Fitting a nanobody to a Spiroplasma HMA domain

A surface rich in lysine, arginine and glutamine poses a chemical problem: water already solvates these side chains well, and a binder must repay the cost of displacing it. The site considered here, on an HMA domain-containing protein from an unclassified Spiroplasma, mixed such residues with a few nonpolar ones on helices and loops. All structures and outcomes below were computed, and none was tested by experiment.

Target sequence: MTLVKIHVPELICSSCSMAIEKRLKKIPNIEFQIGIVTRTVKITYDETLVTKEVIFQQIKKAGYDFDEIATEQL

Starting nanobody: QVQLQESGGGLVQPGGSLRLSCAASGSIRSLDVVGWYRQAPGKQREPVAISFPDDDISYAEPVKGRFTISRDNAQNKVYLQMNSLKPEDTAVYYCWLHLRRTETSSWGQGTQVTVSS

Predicted starting complex, target first:
């Protein structure tokens, strides 16, 4: 499992977080936490099934730009 | 239990095409997340193409524009059209099915694709 943290400057409301959540829920073995106050998304994924590129494509498809904060193998 | 069986692999010259097929059988209500993975000798198995529900598809960068994943949900079949094949595409290709309801993955036994002159 790999943990990636991103900062989403436009994550300011519940509808923003719902759009991101809808995209991430399609990914196998995904766990995530969306912090509206911090405008961060913490994503835990199975790196043997999906790549970080797949995760980022889903966030972009939700319509949001973002910056990667950190990535660490758990 | 779900069983996956691949077919369509073989030996092909560079620039050639192959179409891989995967039939899913057993206790299956519907396809959910499906994909194709490949493993070259001495390398880890890697995703090639993943088809999420609602025609949301992700391709690995080296195959974009050359490979096309498709599915037939009514027949429980998954396909990979491989065009403009290169020697670096040589690998065992695996069909993969993931059911999000149970978070369960199923894998085929693999089919060999060899691109060589």
């Amino acid at each position: 499992m790999t943990l990636v943290k991103i900062h989403v400057p436009e994550l300011i409301c519940s509808s923003c977080s719902m759009a991101i959540e809808k995209r991430l829920k399609k990914i196998p073995n995904i766990e995530f936490q969306i912090g509206i106050v911090t405008r961060t998304v913490k994503i835990t994924y199975d790196e043997t099934l999906v790549t970080k590129e797949v995760i980022f494509q889903q966030i972009k498809k939700a319509g949001y730009d973002f910056d990667e904060i950190a990535t660490e193998q758990l | 239990q779900v069983q996956l069986q691949e077919s369509g692999g073989g030996l092909v010259q560079p620039g050639g095409s192959l179409r891989l097929s995967c039939a899913a059988s057993g206790s299956i209500r519907s396809l959910d997340v499906v994909g194709w993975y490949r493993q070259a000798p001495g390398k880890q198995r890697e995703p090639v193409a993943i088809s999420f529900p609602d025609d949301d598809i992700s391709y690995a960068e080296p195959v974009k524009g050359r490979f096309t994943i498709s599915r037939d949900n009514a027949q429980n079949k998954v396909y990979l059209q491989m065009n403009s094949l290169k020697p670096e595409d040589t690998a065992v290709y695996y069909c993969w099915l993931h059911l999000r309801r149970t978070e369960t993955s199923s894998w085929g036994q693999g089919t060999q694709v060899t691109v060589s002159s």

Numbering ran sequentially along each chain, without an antibody scheme. The binder's CDR2 faced the target's helical residues, including R23, K26, V54 and K61, while CDR3 and the framework reached target loop residues P28, N29 and L49. Each candidate was made by mutating the template, the best nanobody so far, and was compared with it.

The first candidate combined P53E and S58F in CDR2. P53 had grazed target K26, while S58 had touched target V54 and hydrogen-bonded to Q57. The pair was predicted to strengthen binding greatly and entered the template. The new glutamate found no steady partner, but F58 lay against target E53, V54 and Q57, and binder P47 and I50 also closed on V54. A nonpolar cluster plausibly formed there, although neither mutation was tested alone.

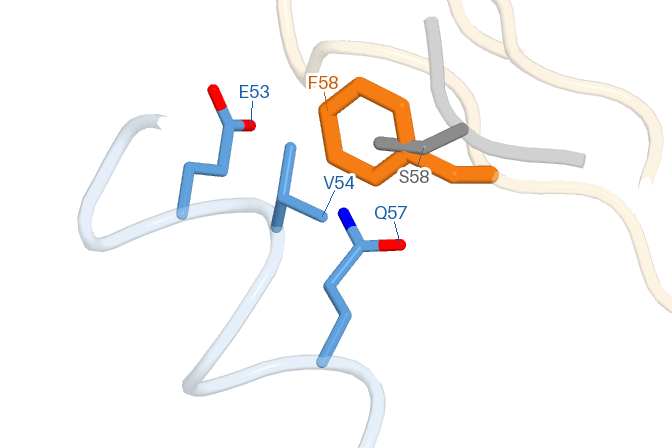
S58F is shown with the old side chain in gray, the new one in orange, and target E53, V54 and Q57 in blue. Only one of the repeated predictions is pictured each time, with dashes for its possible hydrogen bonds; a bond that most other predictions lack is treated as absent in the text.

F58K and W96L replaced that phenylalanine and a CDR3 tryptophan resting on target P28. This candidate was a far poorer predicted binder and was discarded. It could not be placed reliably on the target, perhaps because two aromatic contacts were removed together.

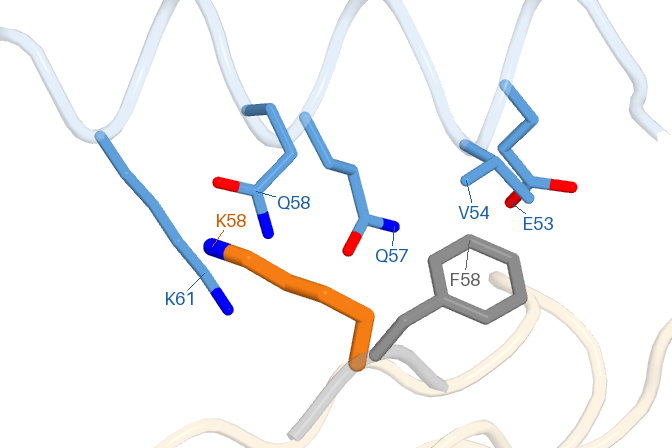
F58K is overlaid on the template's pose beside target E53, V54, Q57, Q58 and K61.

F58Y and Y59F moved a hydroxyl between neighbors. F58 had covered target E53, V54 and Q57, and the backbone of Y59 had bonded to that glutamine. Predicted binding was essentially unchanged, so the template stayed. Y58 kept the packing and added a hydrogen bond to target E53, which may merely have replaced bonds to water. F59 kept the backbone bond.

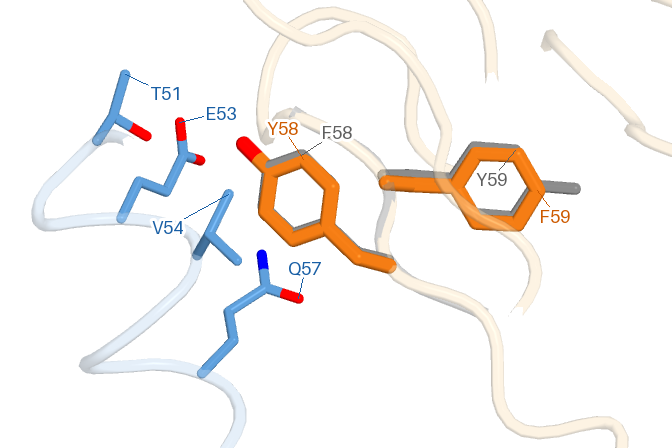
F58Y and Y59F appear with target T51, E53, V54 and Q57.

R100I and S105I put two isoleucines in CDR3, where R100 had bonded to the backbone of target K26 and S105 had brushed target N29. The mutations were expected to reduce affinity sharply and were dropped. No dependable pose emerged. Isoleucine side chains cannot form hydrogen bonds, which may have made them unsuitable for this polar edge.

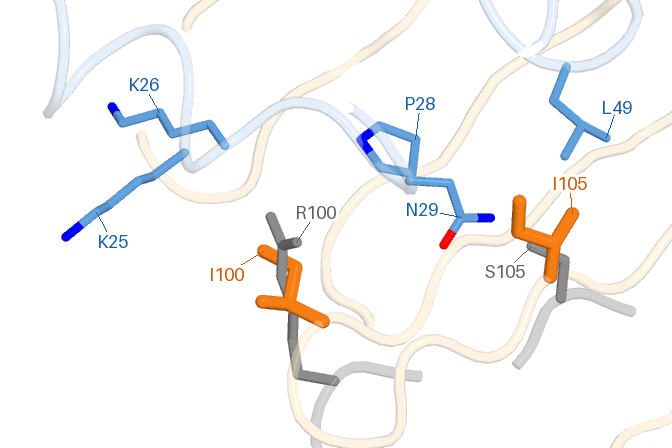
R100I and S105I appear with target K25, K26, P28, N29 and L49.

F52T came with D56L. F52 had leaned on target K26, while D56 had formed salt bridges with target R23, K26 and K61 and a hydrogen bond with Q58. The candidate came out far behind in the prediction and was set aside. Its placement was uncertain, but losing the ring or putting leucine among positive charges could each have been costly.

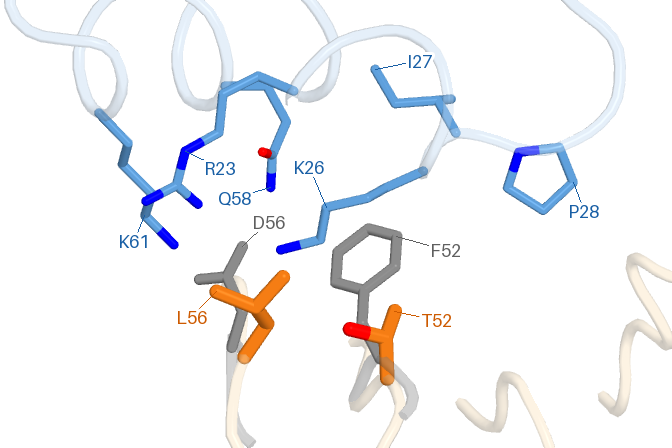
D56L and F52T are overlaid on the template's pose beside target R23, K26, I27, P28, Q58 and K61.

D56Q and I57E shifted the negative charge of that salt-bridging aspartate to a position whose backbone had bonded to target K61. The candidate came out level in the prediction and was not adopted. Q56 lost the salt bridges but lay against target R23, K26 and Q58, bonding to Q58 and the R23 backbone. Binder E57 made backbone bonds to target Q58 and K61. These contacts, or the conserved net charge, may have compensated.

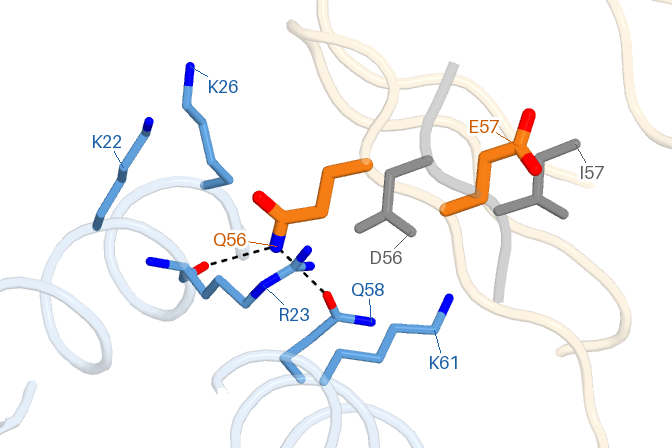
D56Q and I57E appear with target K22, R23, K26, Q58 and K61.

V33K altered a CDR1 residue at the fringe of target P28, and F58A removed the ring over target E53, V54 and Q57. The predicted effect was strongly negative, and the template stood. No trustworthy pose was found. Alanine probably left the helix uncovered, though a charge near the proline could also have hurt.

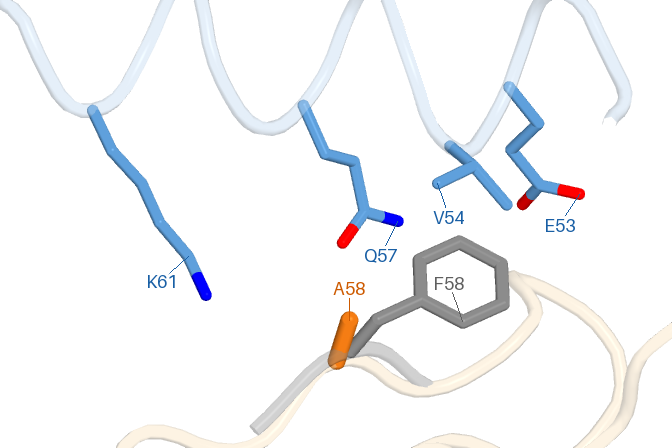
F58A is overlaid on the template's pose beside target E53, V54, Q57 and K61.

H98W and S105N changed CDR3, where H98 had rested on target P28 and S105 had scarcely reached target N29. The pair was expected to enhance affinity and was carried forward. W98 stayed on the proline, and N105 hydrogen-bonded to N29, although binder R100 lost its bond to the target backbone. The broader ring, the new amide pairing, or both could have supplied the gain.

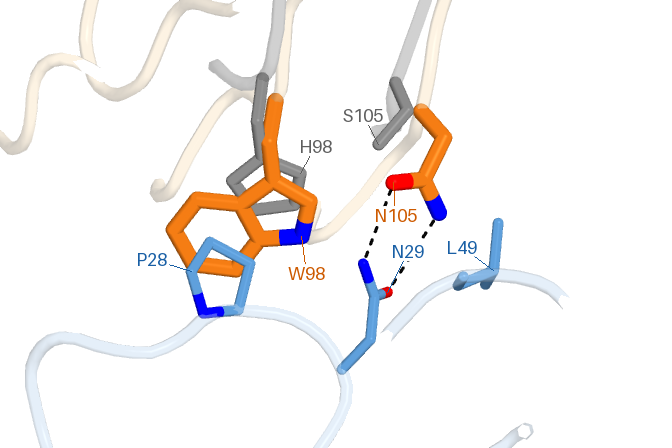
H98W and S105N appear with target P28, N29 and L49.

I50L and D56S replaced an isoleucine touching target V54 and the aspartate bridging target R23, K26 and K61. They were predicted to weaken binding greatly and were rejected. L50 still touched V54, and S56 still met target Q58 and K61, but the aspartate's salt bridges vanished and binder F52 shifted from target K26 and I27 to P28. Serine may have been too short to compensate as glutamine could, though the leucine's share was unknown.

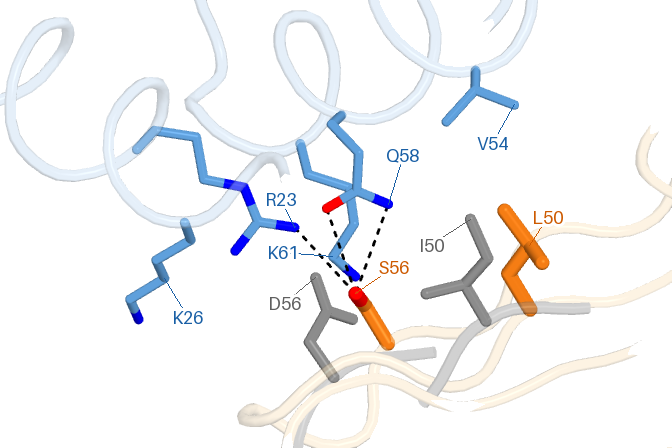
D56S and I50L appear with target R23, K26, V54, Q58 and K61.

I57Y and Y59A changed residues whose backbones had bonded to target K61 and Q57, respectively. The predicted effect was neutral, and the template remained. Both bonds survived, suggesting that side-chain size mattered little where the main chain made the contact.

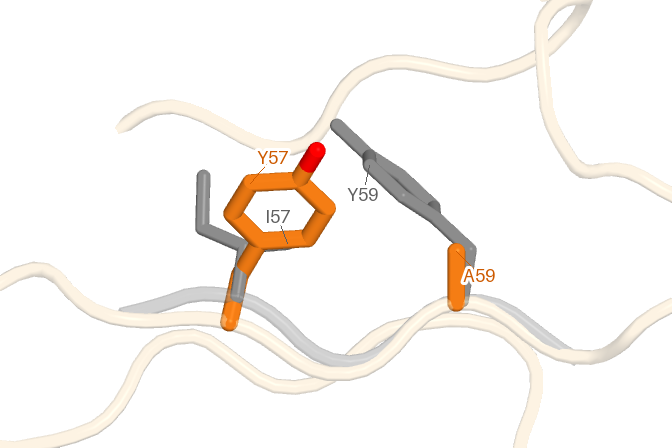
I57Y and Y59A are shown, with no target residue near enough to draw.

D54N neutralized an aspartate paired with target K26, and F58W enlarged the ring on target E53, V54 and Q57. This was a much poorer predicted binder and was not kept. W58 retained those partners, but binder P47 and I50 left target V54, and neither N54 nor D56 formed a salt bridge to target K26. The bulkier ring may have opened the cluster, or the lost charge may have loosened the hold on the lysine.

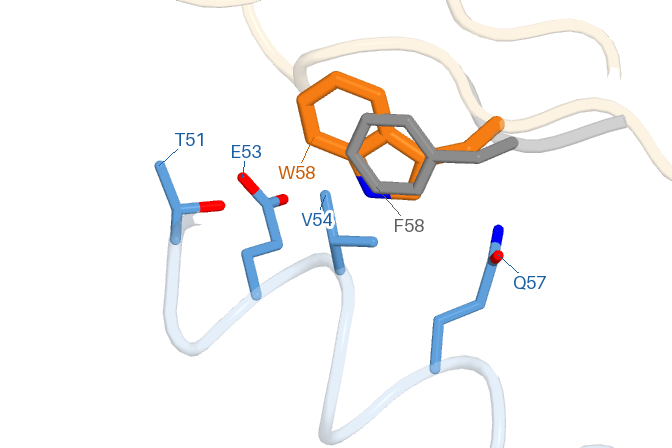
F58W appears with target T51, E53, V54 and Q57.

Y59F returned alongside N105Y. Y59 had bonded through its backbone to target Q57, and N105 had bonded to target N29. The candidate fell far behind in the prediction and was dropped. F59 kept its bond, whereas Y105 turned to target L49, and binder W98 bonded to N29 instead. Since Y59F had been tolerated in another pairing, the lost amide was a plausible but unproven cause.

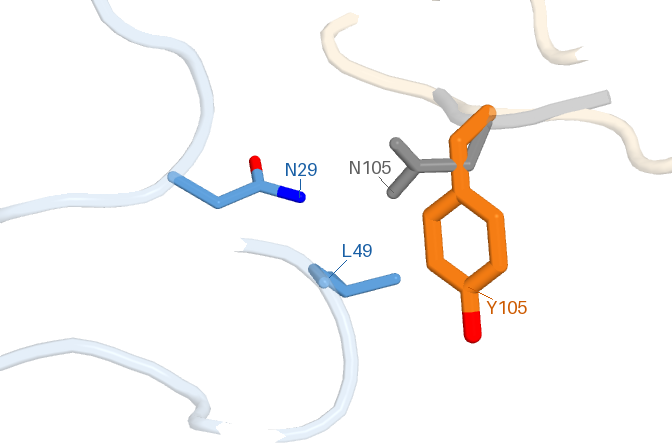
N105Y appears with target N29 and L49.

F52M replaced the ring on target K26 and I27, while Y59W changed the residue backbone-bonded to target Q57. The pair was expected to reduce affinity, so the template stayed. W59 preserved the bond, but M52 touched only K26, and binder I50 lost target V54. A flexible chain may have supported this region less well than a ring.

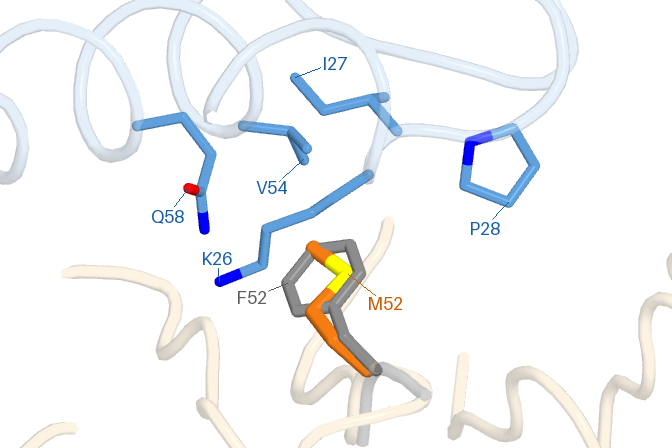
F52M appears with target K26, I27, P28, V54 and Q58.

D54Y and Y59K altered the aspartate paired with target K26 and the tyrosine backbone-bonded to target Q57. Expected affinity hardly moved, and neither mutation was retained. K59 kept the bond, while Y54 made no lasting target contact. The salt bridge from position 54 therefore seemed dispensable, at least in this pairing.

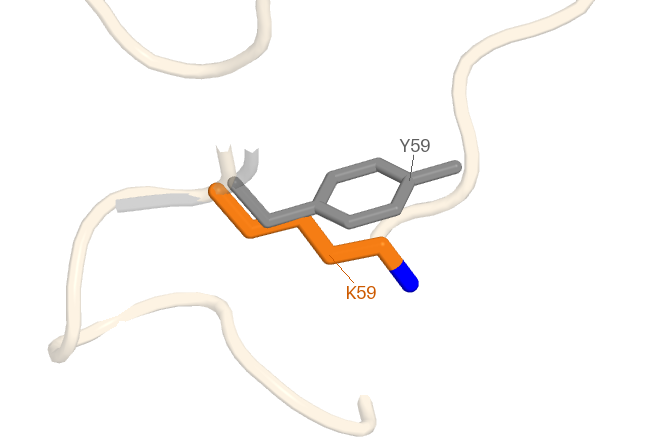
Y59K is shown, with no target residue near enough to draw.

F52Y and I57T added two hydroxyls to CDR2. F52 had contacted target K26 and I27, and the I57 backbone had bonded to target K61. The candidate was a better predicted binder and became the template. Y52 rested on K26 alone, and T57 kept the backbone bond. These contacts did not explain the gain.

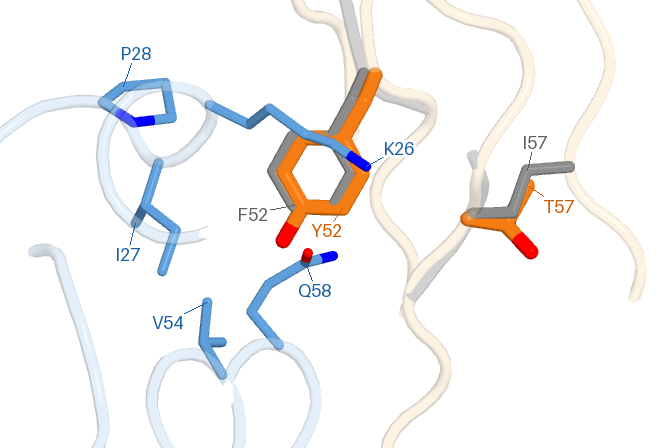
F52Y and I57T appear with target K26, I27, P28, V54 and Q58.

Y52K and R100N replaced the ring on target K26 and an arginine by then bonded to the backbone of target K25. They were predicted to weaken binding severely and were discarded. The pose was unresolved, but repulsion between lysines and the shorter reach of asparagine were both possible causes.

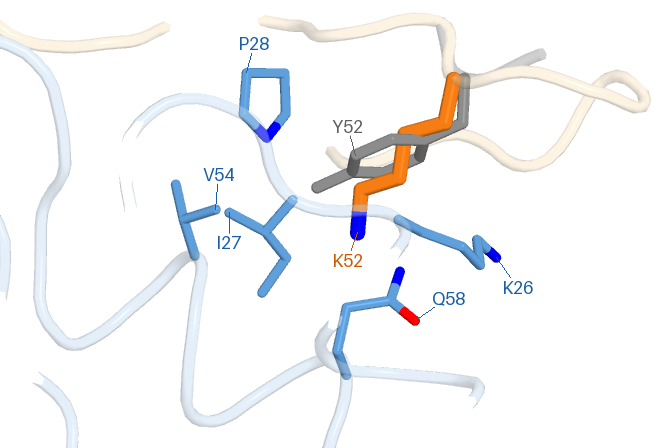
Y52K is overlaid on the template's pose beside target K26, I27, P28, V54 and Q58.

Y52F removed the hydroxyl from the ring on target K26, and F58L replaced the ring spanning target E53, V54 and Q57. The predicted effect was large and negative, leaving the template in place. F52 still met K26, but L58 exchanged target E53 for Q58, and binder D56 lost its bond to target Q58 and its packing against K61. Leucine may have fitted less well than a flat ring, and the reversion may have added to the cost.

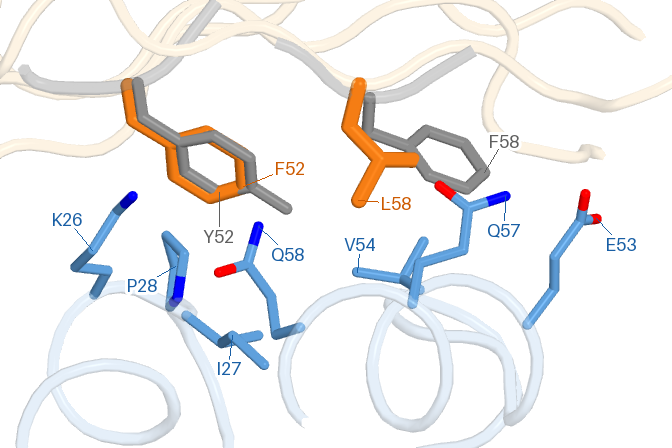
F58L and Y52F appear with target K26, I27, P28, E53, V54, Q57 and Q58.

T57Q and F58K changed the threonine backbone-bonded to target K61 and the phenylalanine over target E53, V54 and Q57. The candidate came out far behind in the prediction and was rejected. As with the earlier F58K pairing, no reliable pose emerged, consistent with lysine being ill suited to the nonpolar cluster.

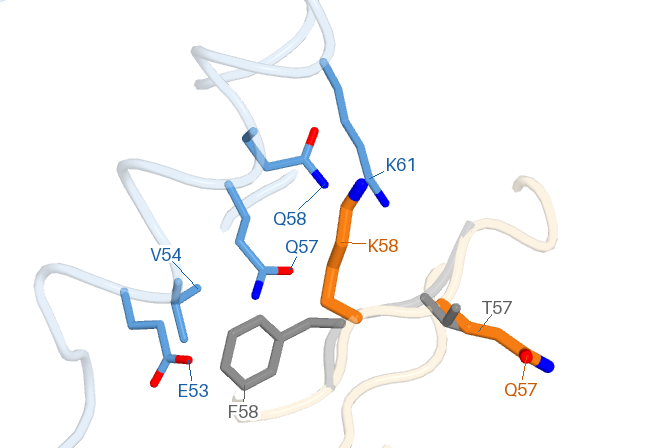
F58K and T57Q are overlaid on the template's pose beside target E53, V54, Q57, Q58 and K61.

The best design overall carried F52Y, P53E, I57T, S58F, H98W and S105N. It was a far better predicted binder than the starting nanobody, and its interface was modelled with confidence.

Final nanobody: QVQLQESGGGLVQPGGSLRLSCAASGSIRSLDVVGWYRQAPGKQREPVAISYEDDDTFYAEPVKGRFTISRDNAQNKVYLQMNSLKPEDTAVYYCWLWLRRTETNSWGQGTQVTVSS

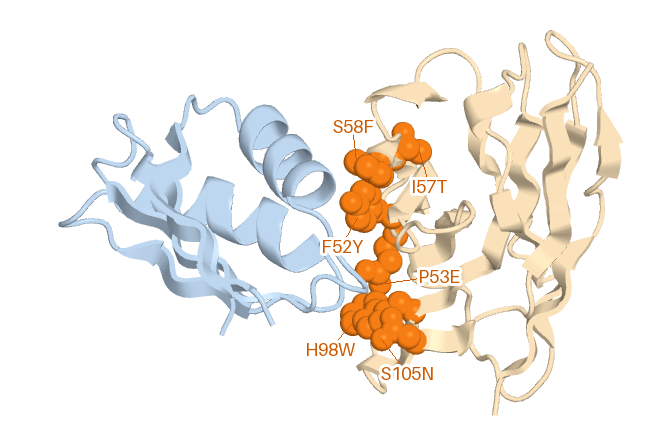
The final complex is shown with the target in pale blue, the binder in pale orange, and side chains that differ from the start as orange spheres.

Although paired mutations left individual contributions uncertain, the predictions favored aromatic packing bordered by polar contacts. On the binder, this meant phenylalanine or tyrosine at 58 over target V54, a ring such as tyrosine at 52 against target K26, and tryptophans at 96 and 98 on target P28. Aspartate at 56 suited target R23, K26 and K61, with glutamine tolerated beside a glutamate at 57. Binder R100 and N105 supplied hydrogen bonds, while framework Y37 and W107 held target L49. Binder positions 57 and 59 worked through the backbone and accepted varied side chains. The predictions disfavored candidates with lysine or other nonaromatic residues at 52 or 58, tryptophan at 58, leucine or serine at 56, loss of the arginine at 100, or a bulky hydrophobic side chain at 105.